The target is an acyl carrier protein from a Deltaproteobacteria bacterium. The site is a mostly helical surface that mixes charged and hydrophobic side chains, and the binder is an antibody Fv. All structures and binding changes here are computed rather than measured.

Target sequence: MELEQATPTRQAVRKRLAILMHEIAGVPLEQITETASVDNEIQMESVAFTELQVAIEEEYQIEIDPILILELNGFGAIADYVHGRIINGNGGHEQQPG

Starting design: VH: EVQLEESGGGLVTPGGSLRLSCAASGYTSSRRGMSWVRQTPEKRLEWVAFISGDGSSTSYPDTVKGRFTISRDDAKNTLYLQMSSLQSEDTAMYYCTRGPPGESNYWGRGTTLTVSS VL: QAVVTQESALTTSPGETVTLTCRSSTGAITDEDFANWVQEKPDHLFTGLIGATNYRIAGVPVRFSGSLIGGKAALTITGAQTEDEAIYFCALYDGVDWVFGGGTKLTVL

Backbone model:
Amino acid sequence: MELEQATPTRQAVRKRLAILMHEIAGVPLEQITETASVDNEIQMESVAFTELQVAIEEEYQIEIDPILILELNGFGAIADYVHGRIINGNGGHEQQPG
Amino acid sequence: EVQLEESGGGLVTPGGSLRLSCAASGYTSSRRGMSWVRQTPEKRLEWVAFISGDGSSTSYPDTVKGRFTISRDDAKNTLYLQMSSLQSEDTAMYYCTRGPPGESNYWGRGTTLTVSS
Amino acid sequence: QAVVTQESALTTSPGETVTLTCRSSTGAITDEDFANWVQEKPDHLFTGLIGATNYRIAGVPVRFSGSLIGGKAALTITGAQTEDEAIYFCALYDGVDWVFGGGTKLTVL
């Protein structure tokens, strides 16, 4: 029986994003909570955000808008955005213009 | 695919110092964190160091903090572990890995450190 | 420091489903512990299998799956094969350290 990893849950995406932020920029995993923000707890340099974008796009085979990620600011909102891109890219829904 | 090769292990007397190296080769489109993990003669695994992909953050367990220093030279695709004040409890096979333990398929084959008088 | 406990040994047969477990001394394991699983085969060949509870690392056969069951992390092998005979370690993140269990030796007869 195949796992649900072909269409990850929102929680799976959030945990994977936390791992990527930790591996790329050393953000402590315990600080990457639902209410964490780029401005405070996460604090990644712009180069690190570019590396994160590449990692997400490669892992999930999607395109994401890095400017929107910065504008969203909150980790929960960013995770929701990425999850939404995965769902729209995999589920036969119309893709949202970036 | 990423390949990792450790080197620099050997026999050291207590109180001595040694530097391990880990050469990385193969594909990567994004810099990732790197770790050192050791397996003791009792077959227990212990994480000993982590460094972030951008090199800005390092972390260590209390057992090696202050004695071990992880570093990277991205121009040479090489990871280092500088060890000092070595003790018999540091005897182990040392592995470098890409990412935290279990988050990457890439482990080296290890290099042996023996601390003995 | 958390103490991470695993079965010392398990035996299964080809084609059977077997589940290995991982328990923390500090309480029930949740997704916040980032449970992950590593396989050791002879001559110190280590391969990462599962991260973040249930994330199957690229290239890992689909018969391997991760989950949380009854406050423990679990690695399930559905349809075990003879090449799955190995030692399996789990690890948990406790906020600072990655802490490994003692490993489970899986025999496939």

Numbering is sequential along each chain. Binder residues are marked VH or VL, and unmarked residues are the target's.

The first candidate has S to R at VH position 56 and Y to Q at VL position 55. The serine grazes A25, while the tyrosine lies against R16 and hydrogen-bonds to E59. Is the pair predicted to be affinity-enhancing, affinity-reducing or affinity-neutral?

Result: Affinity-neutral, as modelled. The arginine forms a salt bridge with E45 and the glutamine meets A12, but the tyrosine's contacts and the VL E32 bridge to K15 disappear. Gains and losses may cancel.

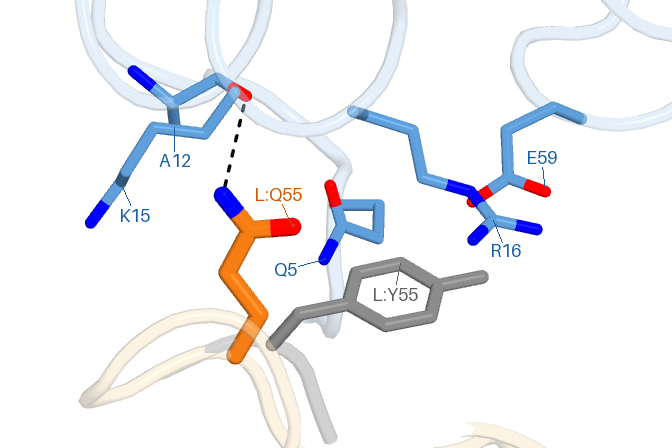
Y to Q at VL position 55 near A12, R16 and E59, with the old side chain gray, the new one orange and target residues blue. Throughout, dashed lines are the polar contacts of just the one model drawn; some don't hold up in repeat predictions, and the text doesn't count them.

VH D54 makes a backbone hydrogen bond with I24, and VL R56 hydrogen-bonds to Q5. Does changing both to L give better predicted affinity than the working design has?

Result: No, predicted affinity is about equal. VH L54 keeps the backbone bond and touches I24 and A48, while VL L56 has no lasting contact. The bonds to Q5 may matter little.

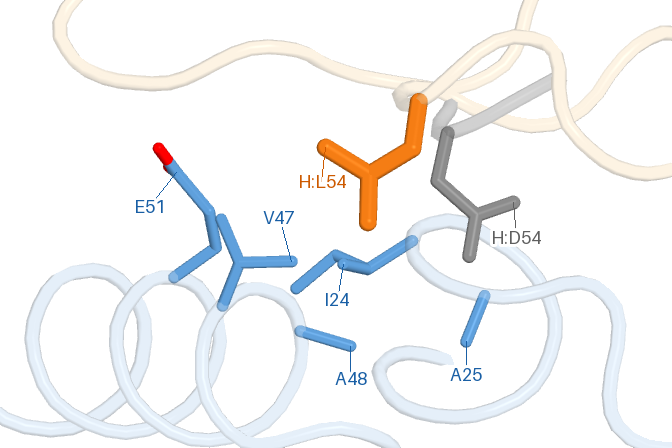
D to L at VH position 54, near I24, A25 and A48.

VH P100 rests against E23, and VH E103 pairs with R16 and touches I19. Gain, loss or no change from P to W at position 100 with E to Y at position 103?

Result: A predicted gain, and this becomes the working design. The tryptophan covers I19, H22 and L29 and hydrogen-bonds to H22, while the tyrosine lies along R16 and I19. Burying this surface under aromatic rings probably outweighs the lost salt bridge, though this candidate cannot divide the credit.

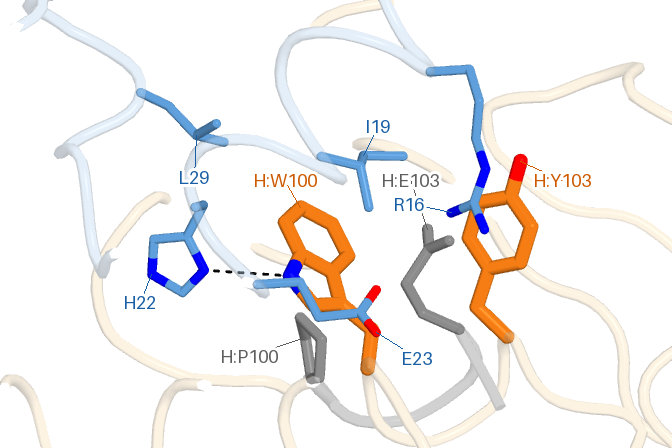
P to W at VH position 100 and E to Y at VH position 103, with R16, I19, H22, E23 and L29.

What verdict would you give Y to T at VH position 103, where the ring contacts R16 and I19?

Result: Unfavourable; predicted binding falls sharply. No reliable bound arrangement emerges. Threonine is probably too short to cover the same surface.

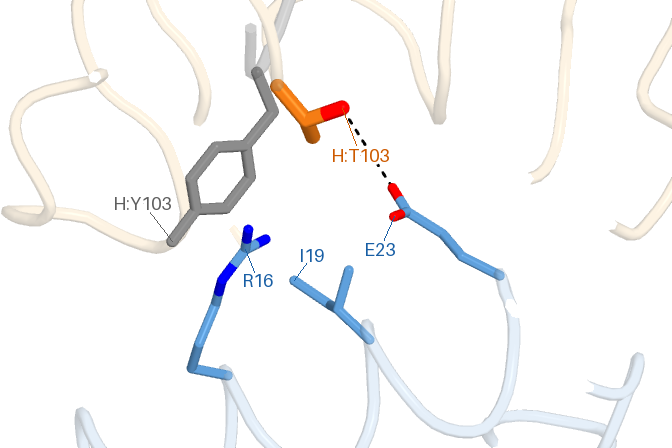
Y to T at VH position 103, near R16, I19 and E23.

VH D54 bonds to the I24 backbone and touches A25, and VH Y103 leans on R16 and I19. Is predicted binding lower or higher after D to E at position 54 with Y to L at position 103?

Result: Much lower in the model, with no dependable placement of the antibody. Either mutation could be responsible.

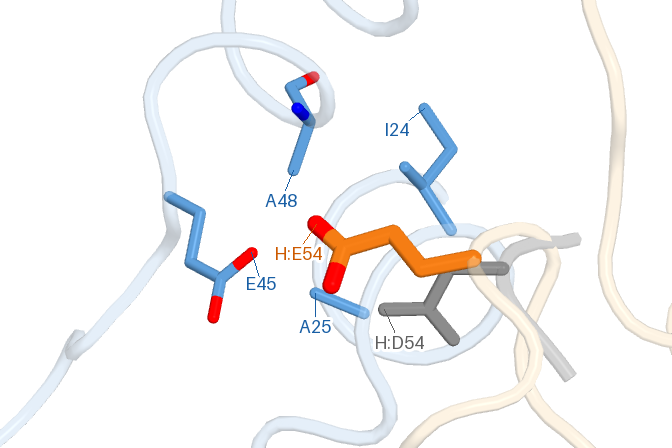
D to E at VH position 54, near I24, A25, E45 and A48.

VH R32 forms a salt bridge with E23 while sitting close to the like-charged R16, and VH D54 meets I24 and A25. How would you categorise R to I at position 32 with D to S at position 54?

Result: Strongly affinity-reducing, by prediction. The complex is too uncertain to read. Isoleucine cannot pair with E23, a plausible cost, but the serine may contribute too.

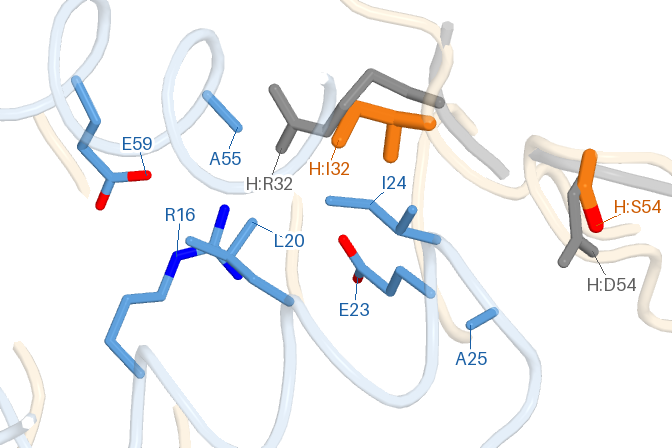
R to I at VH position 32 and D to S at VH position 54, with R16, E23, I24 and A25.

VH G53 makes backbone hydrogen bonds with E23 and I24, and VH G99 just brushes E23. Does G to L at position 53 with G to S at position 99 improve predicted affinity?

Result: No, predicted affinity is far poorer, and no convincing complex forms. Added side chains might crowd the approach to E23 or bend the loops, but neither mutation is isolated.

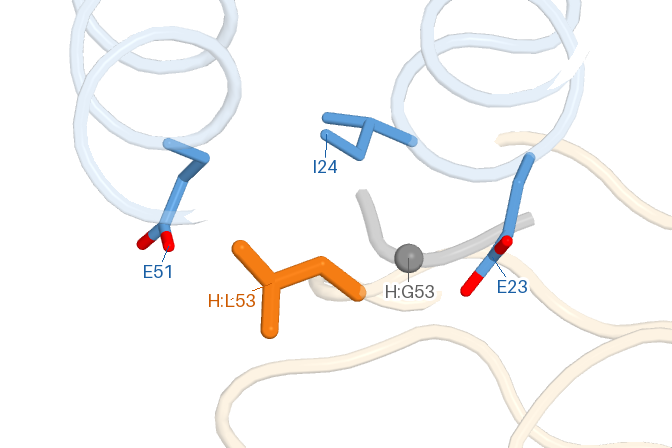
G to L at VH position 53, laid onto the earlier design's pose beside E23, I24 and E51.

VH Y27 has no persistent target contact in the working design. Gain, loss or no change from Y to F there?

Result: No real change is predicted. Phenylalanine also stays clear of the target, so the hydroxyl seems dispensable. Other contacts reshuffle, with VH S29 releasing E58 and VL E32 pairing with R14.

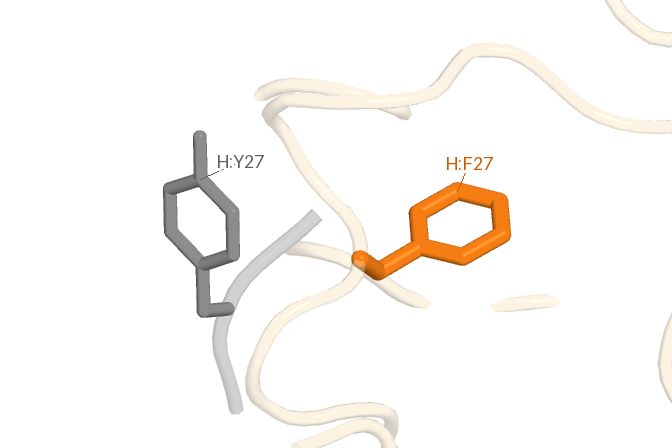
Y to F at VH position 27, with the old binder laid onto the new pose and no target residue close enough to draw.

What is your verdict on Y to L alone at VH position 103, next to R16 and I19?

Result: Unfavourable; modelled binding drops steeply, without a trustworthy pose. This mutation could by itself explain the earlier loss alongside VH E54. Hydrophobicity seems insufficient here: tyrosine's reach and flat face probably suit R16 better.

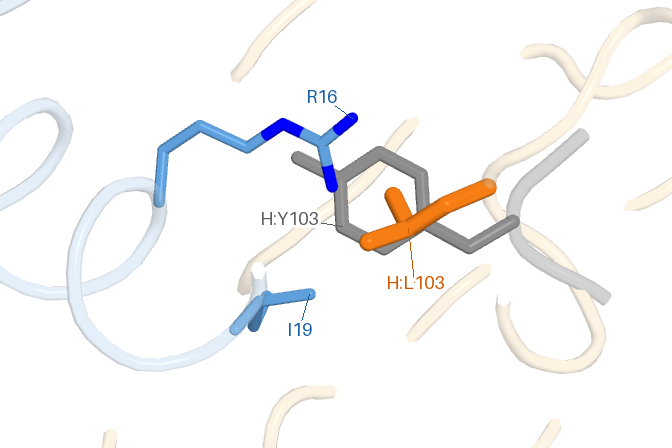
Y to L at VH position 103, laid onto the earlier design's pose beside R16 and I19.

VL F34 sits against K15, I19 and L29. Is predicted binding lower or higher after F to Q at this position?

Result: Far lower, as computed, and the docking becomes uncertain. A polar amide is probably a poor substitute for a ring against these greasy side chains and the lysine's hydrocarbon stem.

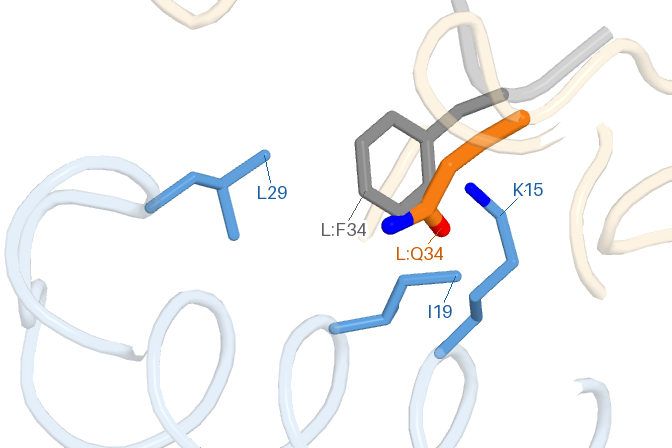
F to Q at VL position 34, laid onto the earlier design's pose beside K15, I19 and L29.

Which category fits D to T at VH position 54, the residue that bonds to the I24 backbone and touches A25?

Result: Markedly affinity-reducing in the prediction, with no settled complex. Threonine's branching near the backbone might disturb the loop. That is tentative, since leucine was tolerated only in a pair on the starting design, and contacts offer no explanation.

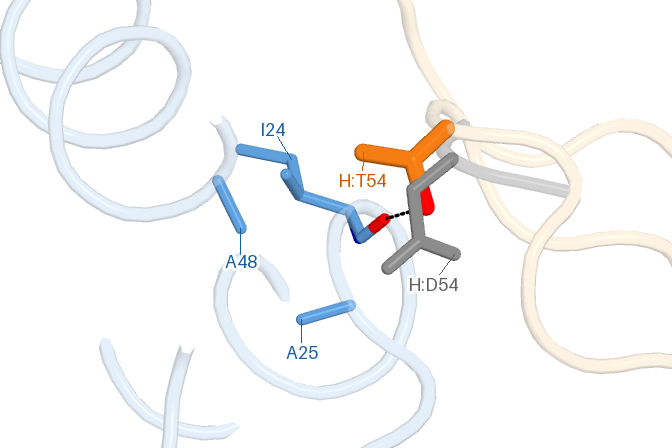
D to T at VH position 54, near I24, A25 and A48.

VH R31 hydrogen-bonds through its backbone to E51, and VH D54 contacts I24 and A25. Does R to N at position 31 with D to T at position 54 beat the working design's predicted affinity?

Result: No, predicted affinity is much poorer. Both backbone bonds survive, but the antibody shifts, separating VH S29 from E58 and VH W100 from I19. The threonine, already costly alone, may be enough to account for this.

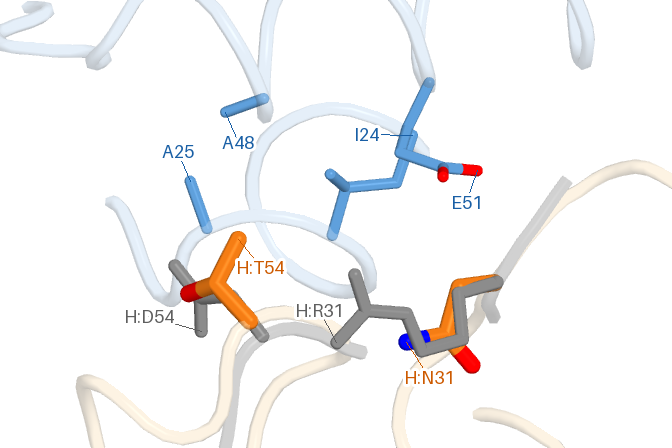
R to N at VH position 31 and D to T at VH position 54, with I24, A25, A48 and E51.

VH R32 pairs with E23, and VL R56 only skims Q5. Gain, loss or no change from R to Y at VH position 32 with R to S at VL position 56?

Result: A predicted loss. The tyrosine only lightly meets L20, E23 and A55, and the serine holds no contact. VH R31 gains a salt bridge with E51, but losing the one to E23 is the likeliest cost.

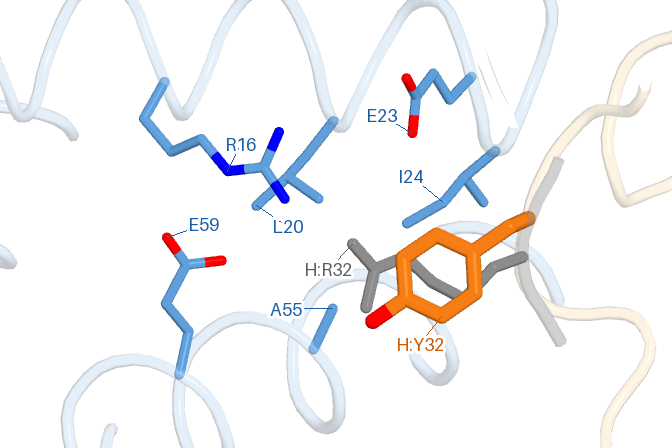
R to Y at VH position 32, near R16, L20, E23 and A55.

How would you judge Y to N at VL position 55, where the tyrosine hydrogen-bonds to E59?

Result: Favourable; predicted binding rises greatly, and this becomes the working design. Asparagine nestles against A12 and hydrogen-bonds to its backbone. K15 gains a salt bridge with VL D31 and hydrogen bonds with VL N54 and the VL A52 backbone. The short amide probably lets the loop settle closer. The longer glutamine, tried earlier in a pair, reached A12 without that backbone bond.

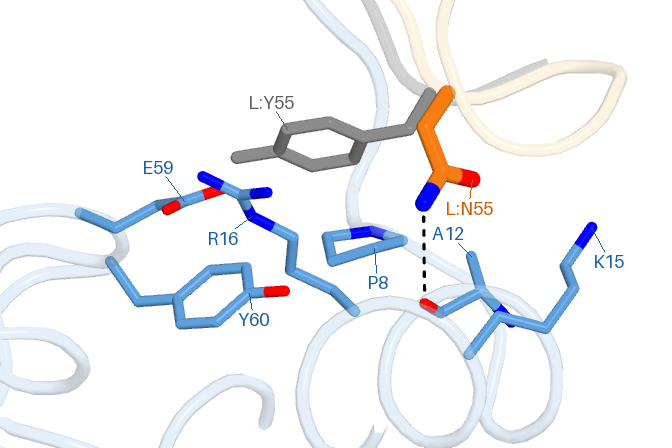
Y to N at VL position 55, near A12, K15, R16 and E59.

VH G53 bonds to the backbones of E23 and I24. Is predicted binding lower or higher after G to V there?

Result: Neither; it is essentially the same in the model. Valine keeps the E23 bond and trades the I24 bond for packing, while VH G33 loses its own bond to E23. Glycine is apparently not essential here.

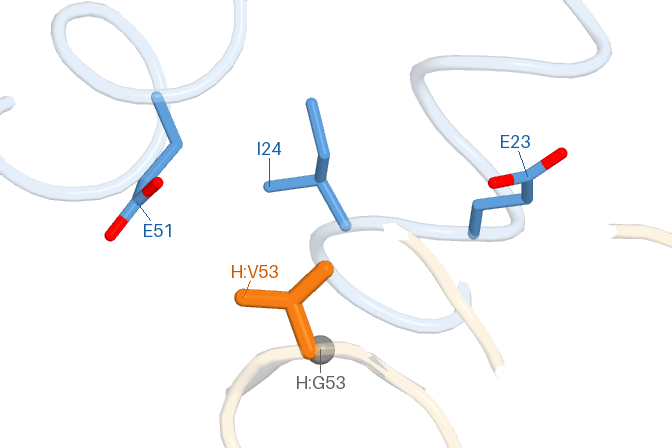
G to V at VH position 53, near E23, I24 and E51.

VH W100 contacts I19, E23 and L29 and hydrogen-bonds to H22 and E23. How would you class W to P at this position?

Result: Heavily affinity-reducing, as predicted. Proline touches only I19, and VL W98 loses H22. This isolated reversal suggests that the tryptophan's broad coverage and hydrogen bonds are central to the interface.

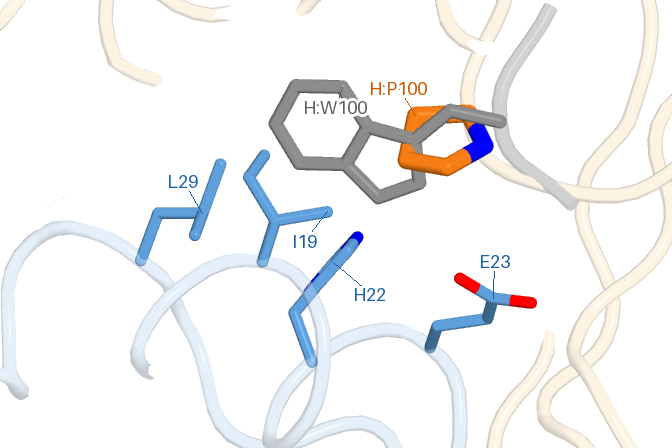
W to P at VH position 100, with I19, H22, E23 and L29.

VL E32 has no stable contact, while VL Y93 hydrogen-bonds to H22 and rests on L29. Does E to S at position 32 with Y to E at position 93 give better predicted affinity?

Result: No, far poorer affinity is predicted. The serine scarcely reaches K15, the glutamate holds nothing, and the antibody shifts. Losing the tyrosine is the more probable cause, though it is not tested alone.

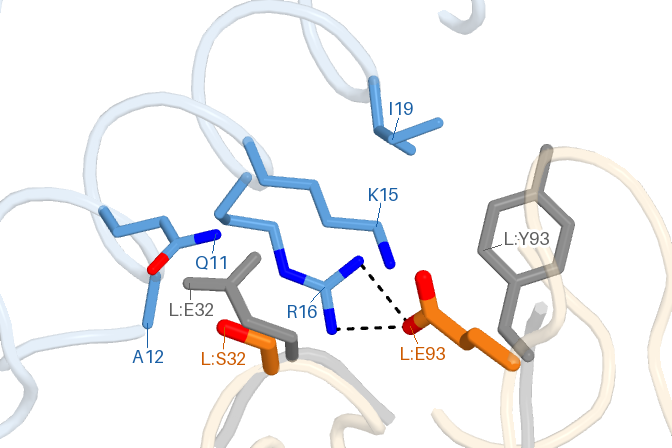
E to S at VL position 32 and Y to E at VL position 93, with the old binder laid onto the new pose near Q11, K15 and I19.

The best design overall carries P to W at VH position 100, E to Y at VH position 103 and Y to N at VL position 55. Its predicted binding is far better than the starting design's.

Final design: VH: EVQLEESGGGLVTPGGSLRLSCAASGYTSSRRGMSWVRQTPEKRLEWVAFISGDGSSTSYPDTVKGRFTISRDDAKNTLYLQMSSLQSEDTAMYYCTRGWPGYSNYWGRGTTLTVSS VL: QAVVTQESALTTSPGETVTLTCRSSTGAITDEDFANWVQEKPDHLFTGLIGATNNRIAGVPVRFSGSLIGGKAALTITGAQTEDEAIYFCALYDGVDWVFGGGTKLTVL

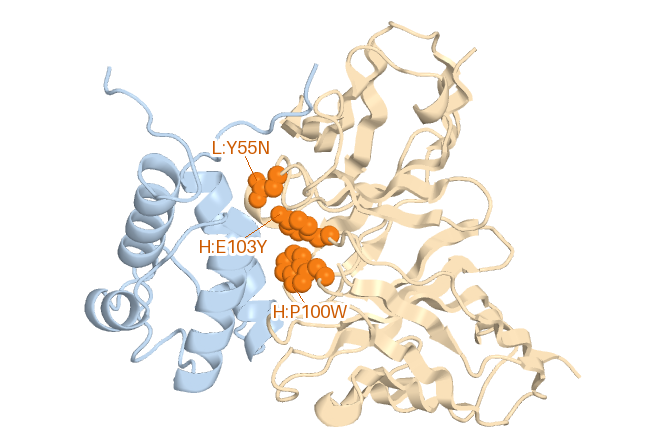
The final complex, with the target pale blue, the binder pale orange and side chains that differ from the start as orange spheres.

The predictions favour aromatic cover over R16, I19, H22 and L29, supplied by VH W100, VH Y103, VL F34 and probably VL Y93. Beside that patch, they favour a short amide at VL position 55 to bond with A12, and polar or acidic neighbours for K15. E23 appears to want the positive charge of VH R32, with nearby VH backbone bonding to E23 and I24. VH position 27 tolerates phenylalanine and VH position 53 valine, without predicted benefit. The predictions argue against smaller or non-aromatic replacements for the central rings, threonine at VH position 54, and probably any loss of the charge facing E23.